Sequence changes in a nanobody modelled against TOM20

The target was the mitochondrial import receptor subunit TOM20 homolog: MIGLPDLKDVEAVQKFFLEEVQLGEELLARGDYEKGVDHLSNAVSVCGQPQQLLQVLQQTLPHPVFQMLIQRLPAVRQRFLAGMTAQNLVEDDVE

Starting nanobody, numbered sequentially along the chain: QVQLVESGGGLVQTGDSLRLSCAASGRSLSEFYVGWFRQAPGKERELVAAILGRIAFAYYADFAKGRFTISRDNAKNMLYLRMSSLKPEDTAVYYCAAKERDVRGFGAEDFAYWGQGTQVTVSS

Predicted starting complex, target first:
Amino acid sequence: MIGLPDLKDVEAVQKFFLEEVQLGEELLARGDYEKGVDHLSNAVSVCGQPQQLLQVLQQTLPHPVFQMLIQRLPAVRQRFLAGMTAQNLVEDDVE
Amino acid sequence: QVQLVESGGGLVQTGDSLRLSCAASGRSLSEFYVGWFRQAPGKERELVAAILGRIAFAYYADFAKGRFTISRDNAKNMLYLRMSSLKPEDTAVYYCAAKERDVRGFGAEDFAYWGQGTQVTVSS
């Protein structure tokens, strides 16, 4: 459903992360807070050090927008975990 | 049109530190996504670090994490890369680069503006 990168491909994950941050920031600048937060949530969910990114976002986003991001993170992370499990099942041979 | 000029490269020994500088003129670096690339002989340019938009989050390639620090001084229109714990495999030409905010992607082909490059050579 979501266009997940190959989570084992470090370069694909890097590309996804950078593009999601860029798109999220562009959407927030246009006032599309819902879609902007969705993309930033994707970026946080694949980030190797999400606390650093969250600190920056907390300092730069209006408080209601940051709260929207925090509220969405569990569902986004769950989707990424499900995607990793599906990718691992395909990579694990039979049984 | 923005012009970028790197400086600070040189010959150093393993374990040394260096600070690269990039002076921008013509337009403010705040108008762009900005970063550093490097190119070792026989290899393609690879992203080293970038500052992600106005939120100023610093992104690092795996080889740079913990050793390199990117920073930007908007008042001076300067971009910096502090490199520490340098290794021979860090030997490369280092480039300052900028891309328009409306251009998607962070590959070398997505950056329109480049400096001339500064050579960093790390001896064993």

All structures and binding effects described here were computed, not measured.

(1) Y59W, in CDR2, was computed to be favorable and became the running best. Tyr59 had packed against target Gln14, Phe17 and Leu18 and hydrogen-bonded to Gln14. Tryptophan kept the packing without the bond, suggesting that a broad ring suited this largely nonpolar patch better than a hydroxyl.

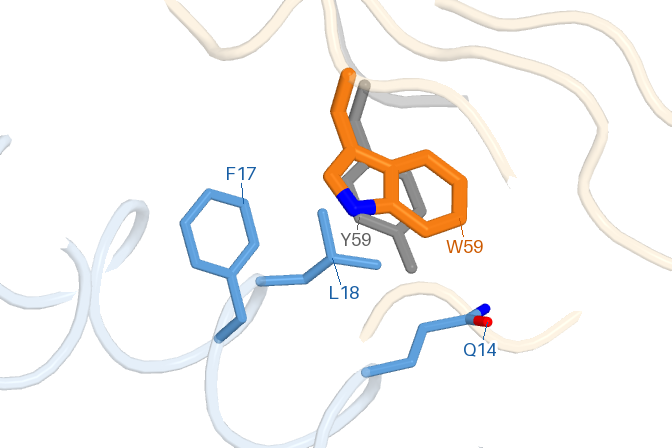
Y59W beside target Gln14, Phe17 and Leu18, with the old side chain gray, the new one orange and target residues blue. Throughout, dashed lines are the polar contacts of just the one model drawn; the text counts only contacts that most of the models share.

(2) With R54S in CDR2 and R101Y in CDR3, predicted affinity fell sharply. The arginines had made backbone hydrogen bonds to target Glu25 and Gln22, respectively. The mutant could not be placed reliably on the target, so the cause remained open.

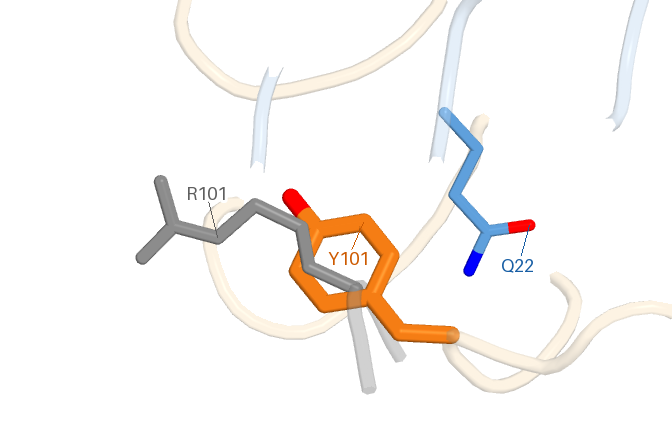
R101Y near target Gln22.

(3) L52F and F57Y, both in CDR2, raised predicted affinity greatly and were carried forward. Phe52 kept target Leu18 and Val21, gave up Phe17 and reached Gln22 and Glu25. Tyr57 retained target Phe17 and Leu53 but left Gln52 and Val56. Binder Tyr33 gained packing on Glu25, while binder Arg54 gained Ala29 and a salt bridge to Glu26. The pair may have seated the loop better along the target helix.

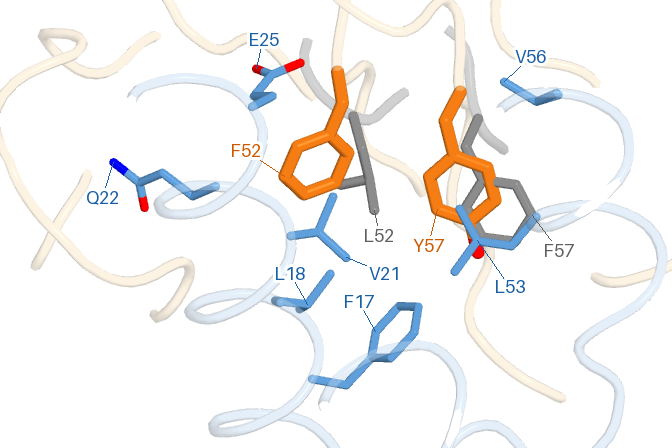
L52F and F57Y with target Phe17, Leu18, Val21, Gln22, Glu25 and Leu53.

(4) Y57P with the CDR3 change F106L was computed to be strongly unfavorable. Tyr57 had covered target Phe17 and Leu53, and Phe106 had covered Leu18 and Gln22. No dependable complex emerged; lost aromatic surface or proline's constraint on the backbone could have been responsible.

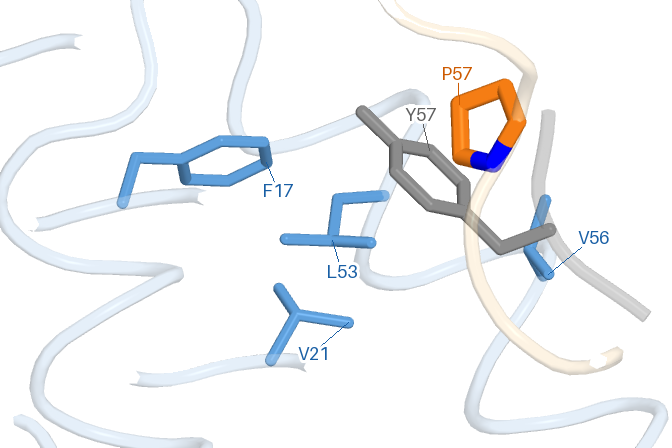
Y57P near target Phe17, Val21, Leu53 and Val56.

(5) Predicted affinity fell steeply with the CDR2 changes A56Y and Y57M. Binder position 56 still only grazed the target, and Met57 exchanged target Phe17 for Val21 and Val56 while keeping Leu53. Binder Ile55 lost target Leu57, and binder Arg101 lost the salt bridges it had in the running best to Glu25 and Glu26, suggesting a wider displacement.

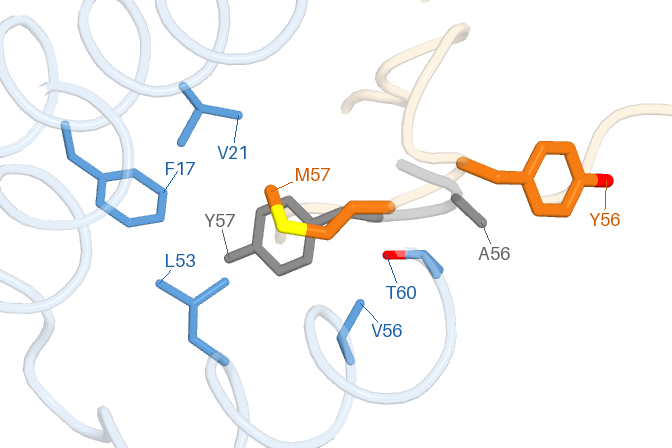
A56Y and Y57M with target Phe17, Val21, Leu53, Val56 and Thr60.

(6) R104H, in CDR3, was computed to be unfavorable. Arg104 had lain against target Glu19, whereas histidine lay against Leu23. A long, positive side chain probably suited the acidic neighbor better than a short, mostly neutral ring.

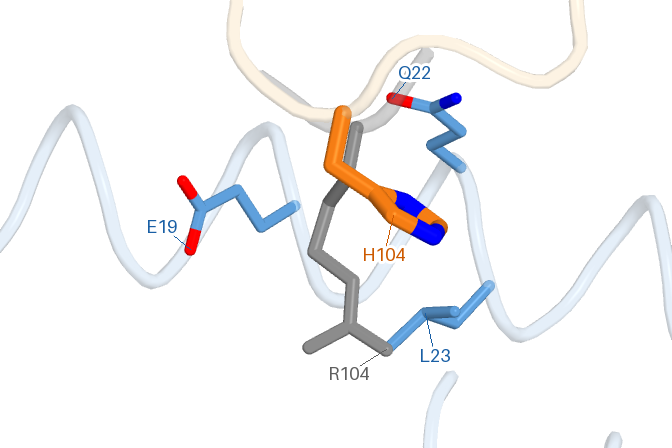
R104H with target Glu19, Gln22 and Leu23.

(7) For F52N with I55L in CDR2, predicted affinity fell greatly. Phe52 had spanned target Leu18, Val21, Gln22 and Glu25, and Ile55 had contacted Glu25 and Leu57. The mutant's placement was uncertain, but a small polar asparagine would be a poor substitute for a ring over nonpolar residues.

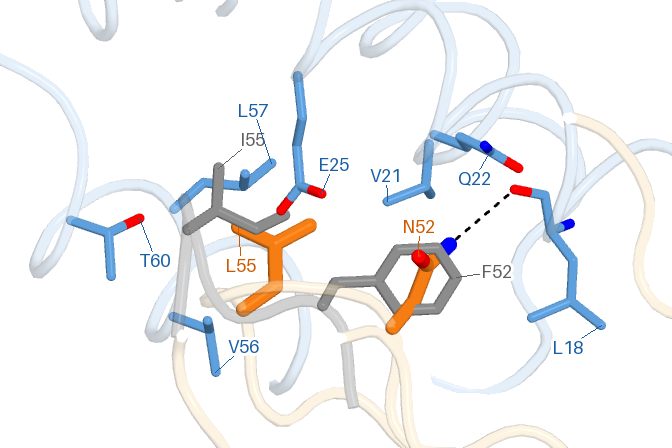
F52N and I55L near target Leu18, Val21, Gln22, Glu25 and Leu57.

(8) The CDR1 change Y33M, combined with I55F, was computed to be highly unfavorable. Tyr33 had packed on target Gln22, Glu25 and Glu26 and hydrogen-bonded to the glutamates; methionine kept only Gln22. Phe55 added packing on target Val21, Glu25, Leu28 and Leu40, but binder Arg54 and Arg101 lost salt bridges. The extra nonpolar contact apparently did not offset the polar losses.

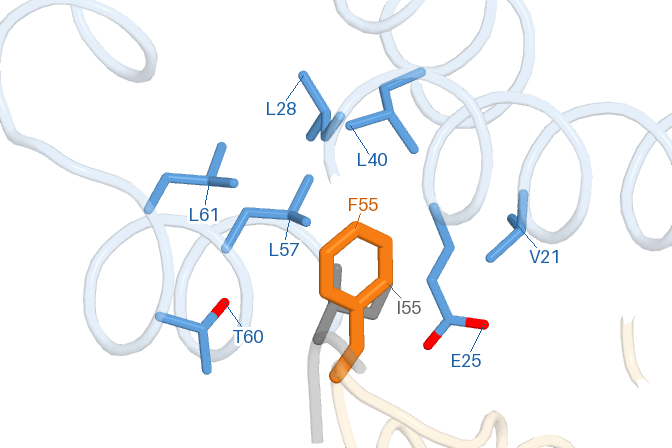
I55F among target Val21, Glu25, Leu28, Leu40 and Leu57.

(9) I55L alone left predicted affinity about the same and was not retained. Leucine kept target Leu57 and packed on Glu25, while the backbone hydrogen bond moved from Glu25 to Thr60. This tolerance pointed to F52N as the likelier problem in mutant 7.

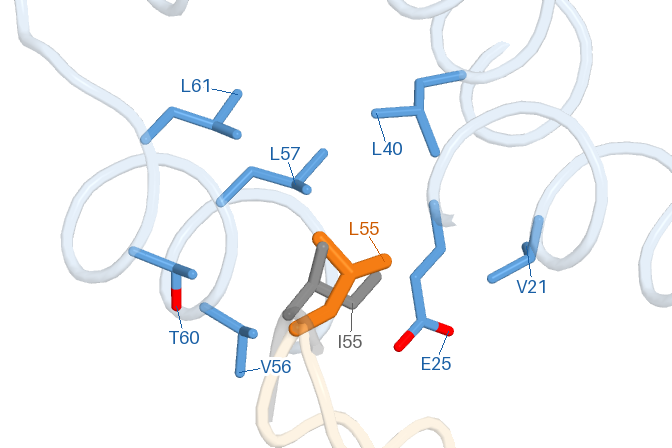
I55L with target Glu25, Leu57 and Thr60.

(10) Y33F with R104K lowered predicted affinity sharply. Without the hydroxyl, Phe33 left target Gln22, Glu25 and Glu26 for Leu18. Lys104 held no lasting contact despite keeping the charge, and binder Gly105 lost its backbone bond to Gln22. Either change could have contributed.

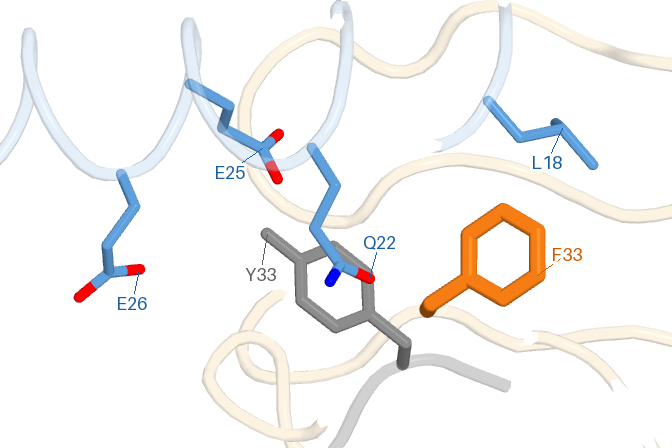
Y33F with target Leu18, Gln22, Glu25 and Glu26.

(11) R54E with the CDR3 change K99V was computed to be very unfavorable. Arg54 had formed a salt bridge with target Glu26, and Lys99 a hydrogen bond with Gln22. No reliable arrangement was found, though a new negative charge beside Glu25 and Glu26 would be expected to repel them.

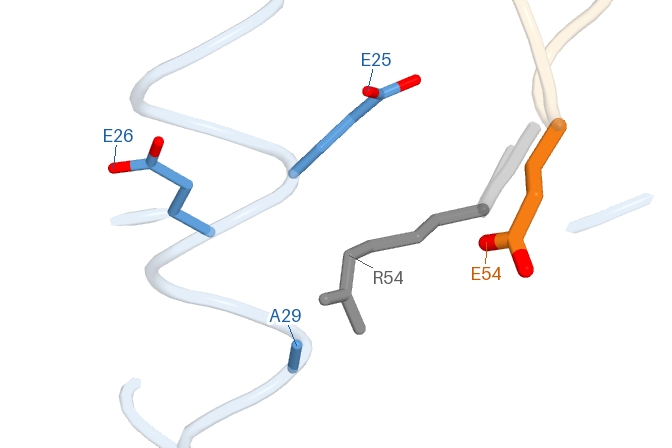
R54E near target Glu25, Glu26 and Ala29.

(12) R101N produced a large fall in predicted affinity. Arg101 had made a backbone bond to target Gln22 and salt bridges to Glu25 and Glu26; asparagine only brushed Gln22 and Glu26. Binder Tyr33 and Arg54 also lost their bonds to Glu26, suggesting that the small side chain unsettled the surrounding loops.

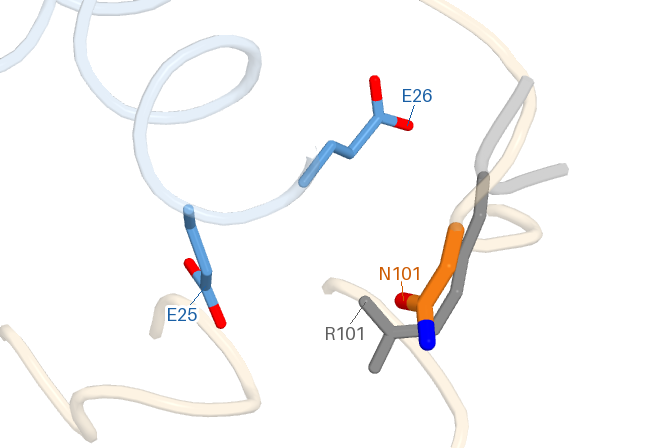
R101N with target Glu25 and Glu26.

(13) Y33L and R101L together were computed to be strongly unfavorable. Leu101 preserved the backbone bond to target Gln22 but could form no salt bridges, and Leu33 had no stable contact. As in mutants 8 and 10, replacing Tyr33 coincided with binder Phe52 leaving Glu25 and Arg54 losing its bridge to Glu26.

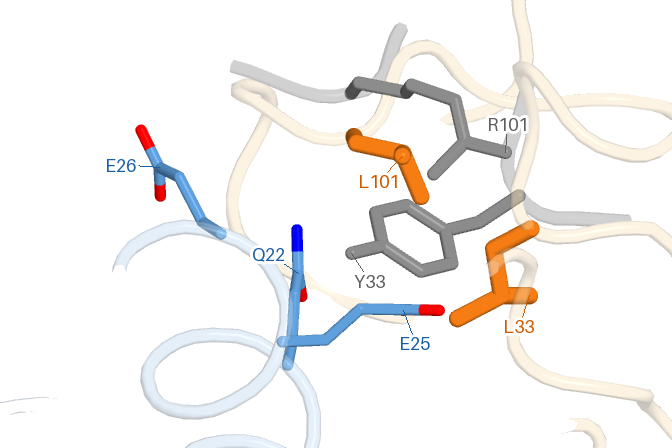
Y33L and R101L with target Gln22, Glu25 and Glu26.

(14) Predicted affinity fell far with F52R and K99Y. The changes put a charge where Phe52 had covered target Leu18 and Val21, and a bulky ring where Lys99 had bonded to Gln22. Either might have been disruptive, but the complex was too uncertain to tell.

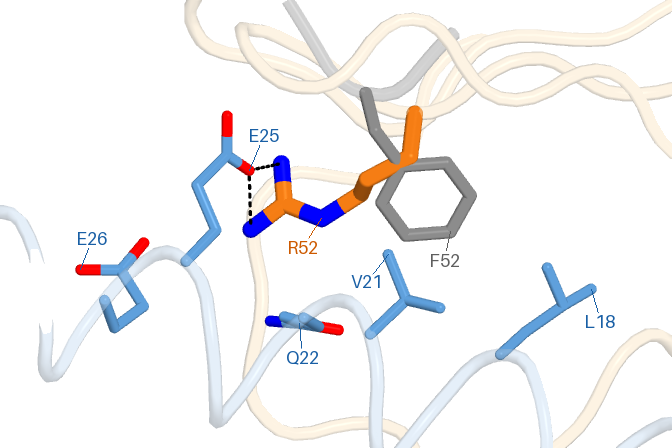
F52R near target Leu18, Val21, Gln22 and Glu25.

(15) R54L was computed to be roughly neutral, and the running best stood. Leucine kept the backbone bond and packing with target Glu25 but gave up Ala29 and the Glu26 salt bridge; binder Arg101 also lost its bridge to Glu26. These charge pairs therefore seemed dispensable.

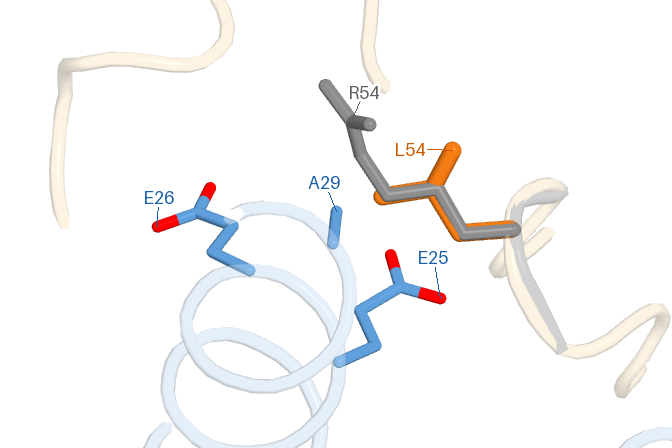
R54L with target Glu25, Glu26 and Ala29.

(16) F52L with Y57H brought a steep fall in predicted affinity. Leu52 kept target Leu18 and Val21 but no longer reached Gln22 or Glu25. His57 left target Phe17 and Leu53 and merely skimmed Val56, perhaps being too small and polar for that patch. Binder Tyr33 and Arg54 lost their bonds to Glu26.

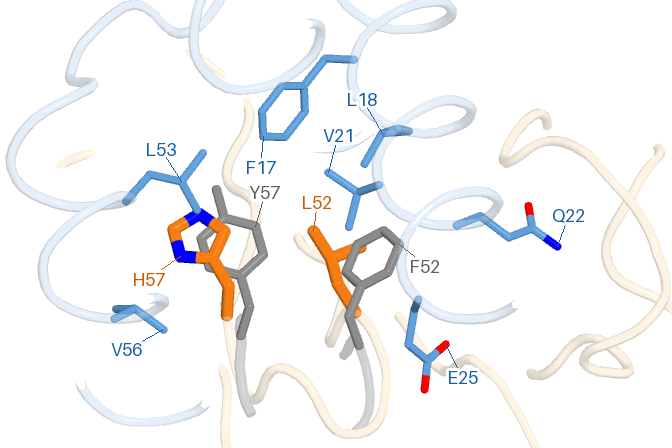
F52L and Y57H with target Phe17, Leu18, Val21, Gln22, Glu25, Leu53 and Val56.

(17) G53P in CDR2, paired with R101Y, was computed to be favorable and became the running best. Proline, like glycine, made only marginal contact with target Glu25. Tyr101 kept the backbone bond to Gln22 without arginine's salt bridges, while binder Arg54 lost its bridge to Glu26 and Lys99 its bond to Gln22. The contacts did not explain the gain, although proline may have stiffened the loop. R101Y was evidently tolerable here, casting suspicion on R54S in mutant 2.

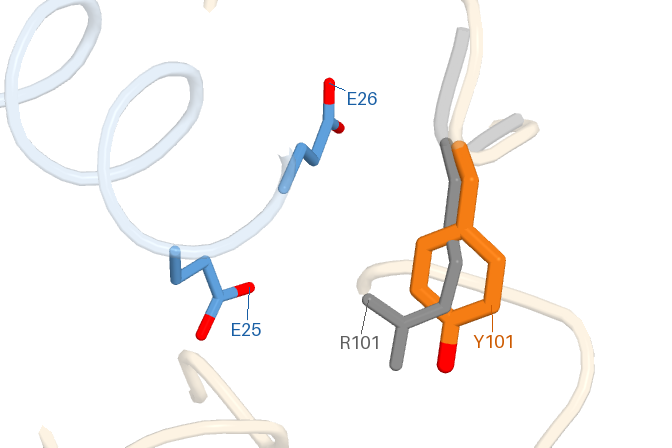
R101Y with target Glu25 and Glu26.

(18) With Y33W, predicted affinity fell greatly. Tyrosine's packing and its hydrogen bonds to target Glu25 and Glu26 gave way to no persistent contact, and binder Gly105 lost its bond to Gln22. The larger ring probably could not reproduce the fit of the phenol.

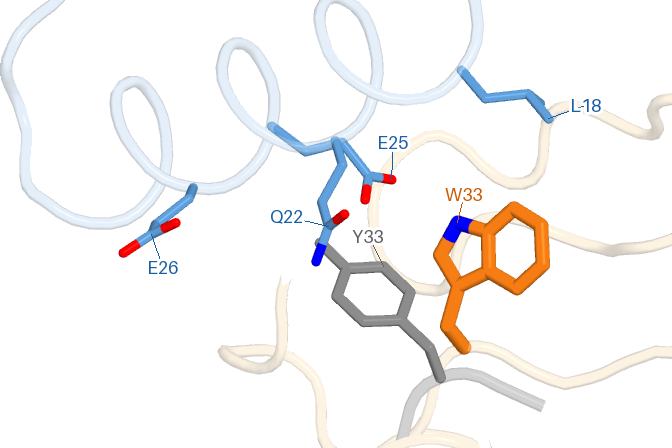
Y33W with target Leu18, Gln22, Glu25 and Glu26.

(19) G105P, in CDR3, was computed to be unfavorable. Proline, which has no backbone NH, lost glycine's hydrogen bond to target Gln22, and binder Tyr101 lost its own. Binder Lys99 regained Gln22 and Asp102 made a backbone bond to Glu26, but this brought like charges together, which may have added to the cost.

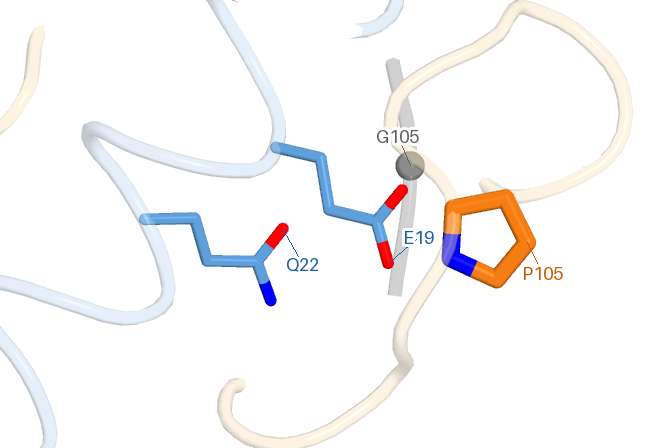
G105P with target Glu19 and Gln22.

Mutant 17 was the best overall, carrying L52F, G53P, F57Y, Y59W and R101Y. Its interface was modelled with confidence, and its predicted affinity was far above that of the starting design.

Final sequence: QVQLVESGGGLVQTGDSLRLSCAASGRSLSEFYVGWFRQAPGKERELVAAIFPRIAYAWYADFAKGRFTISRDNAKNMLYLRMSSLKPEDTAVYYCAAKEYDVRGFGAEDFAYWGQGTQVTVSS

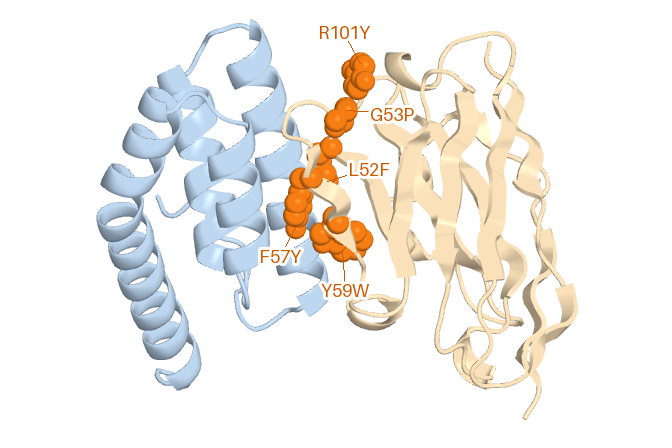
The final complex, with the target pale blue, the binder pale orange and side chains that differ from the start as orange spheres.

Against this target, the predictions favored aromatic side chains at binder positions 52, 57 and 59, covering the nonpolar surface around target Phe17, Leu18, Val21 and Leu53, with Phe106 also resting on Leu18. They favored tyrosine at binder position 33, bonded to target Glu25 and Glu26; every mutant that replaced it fared much worse. Target Gln22 was held by the backbone of binder Tyr101, Val103 and Gly105, and arginine was preferred to histidine at position 104, beside Glu19. Binder position 54 accepted arginine or leucine, and position 55 isoleucine or leucine, while salt bridges to Glu26 appeared optional. The predictions argued against asparagine at 101 and proline at 105 and, less certainly because other changes accompanied them, against polar or charged residues at 52, loss of the six-membered ring at 57 and a negative charge at 54.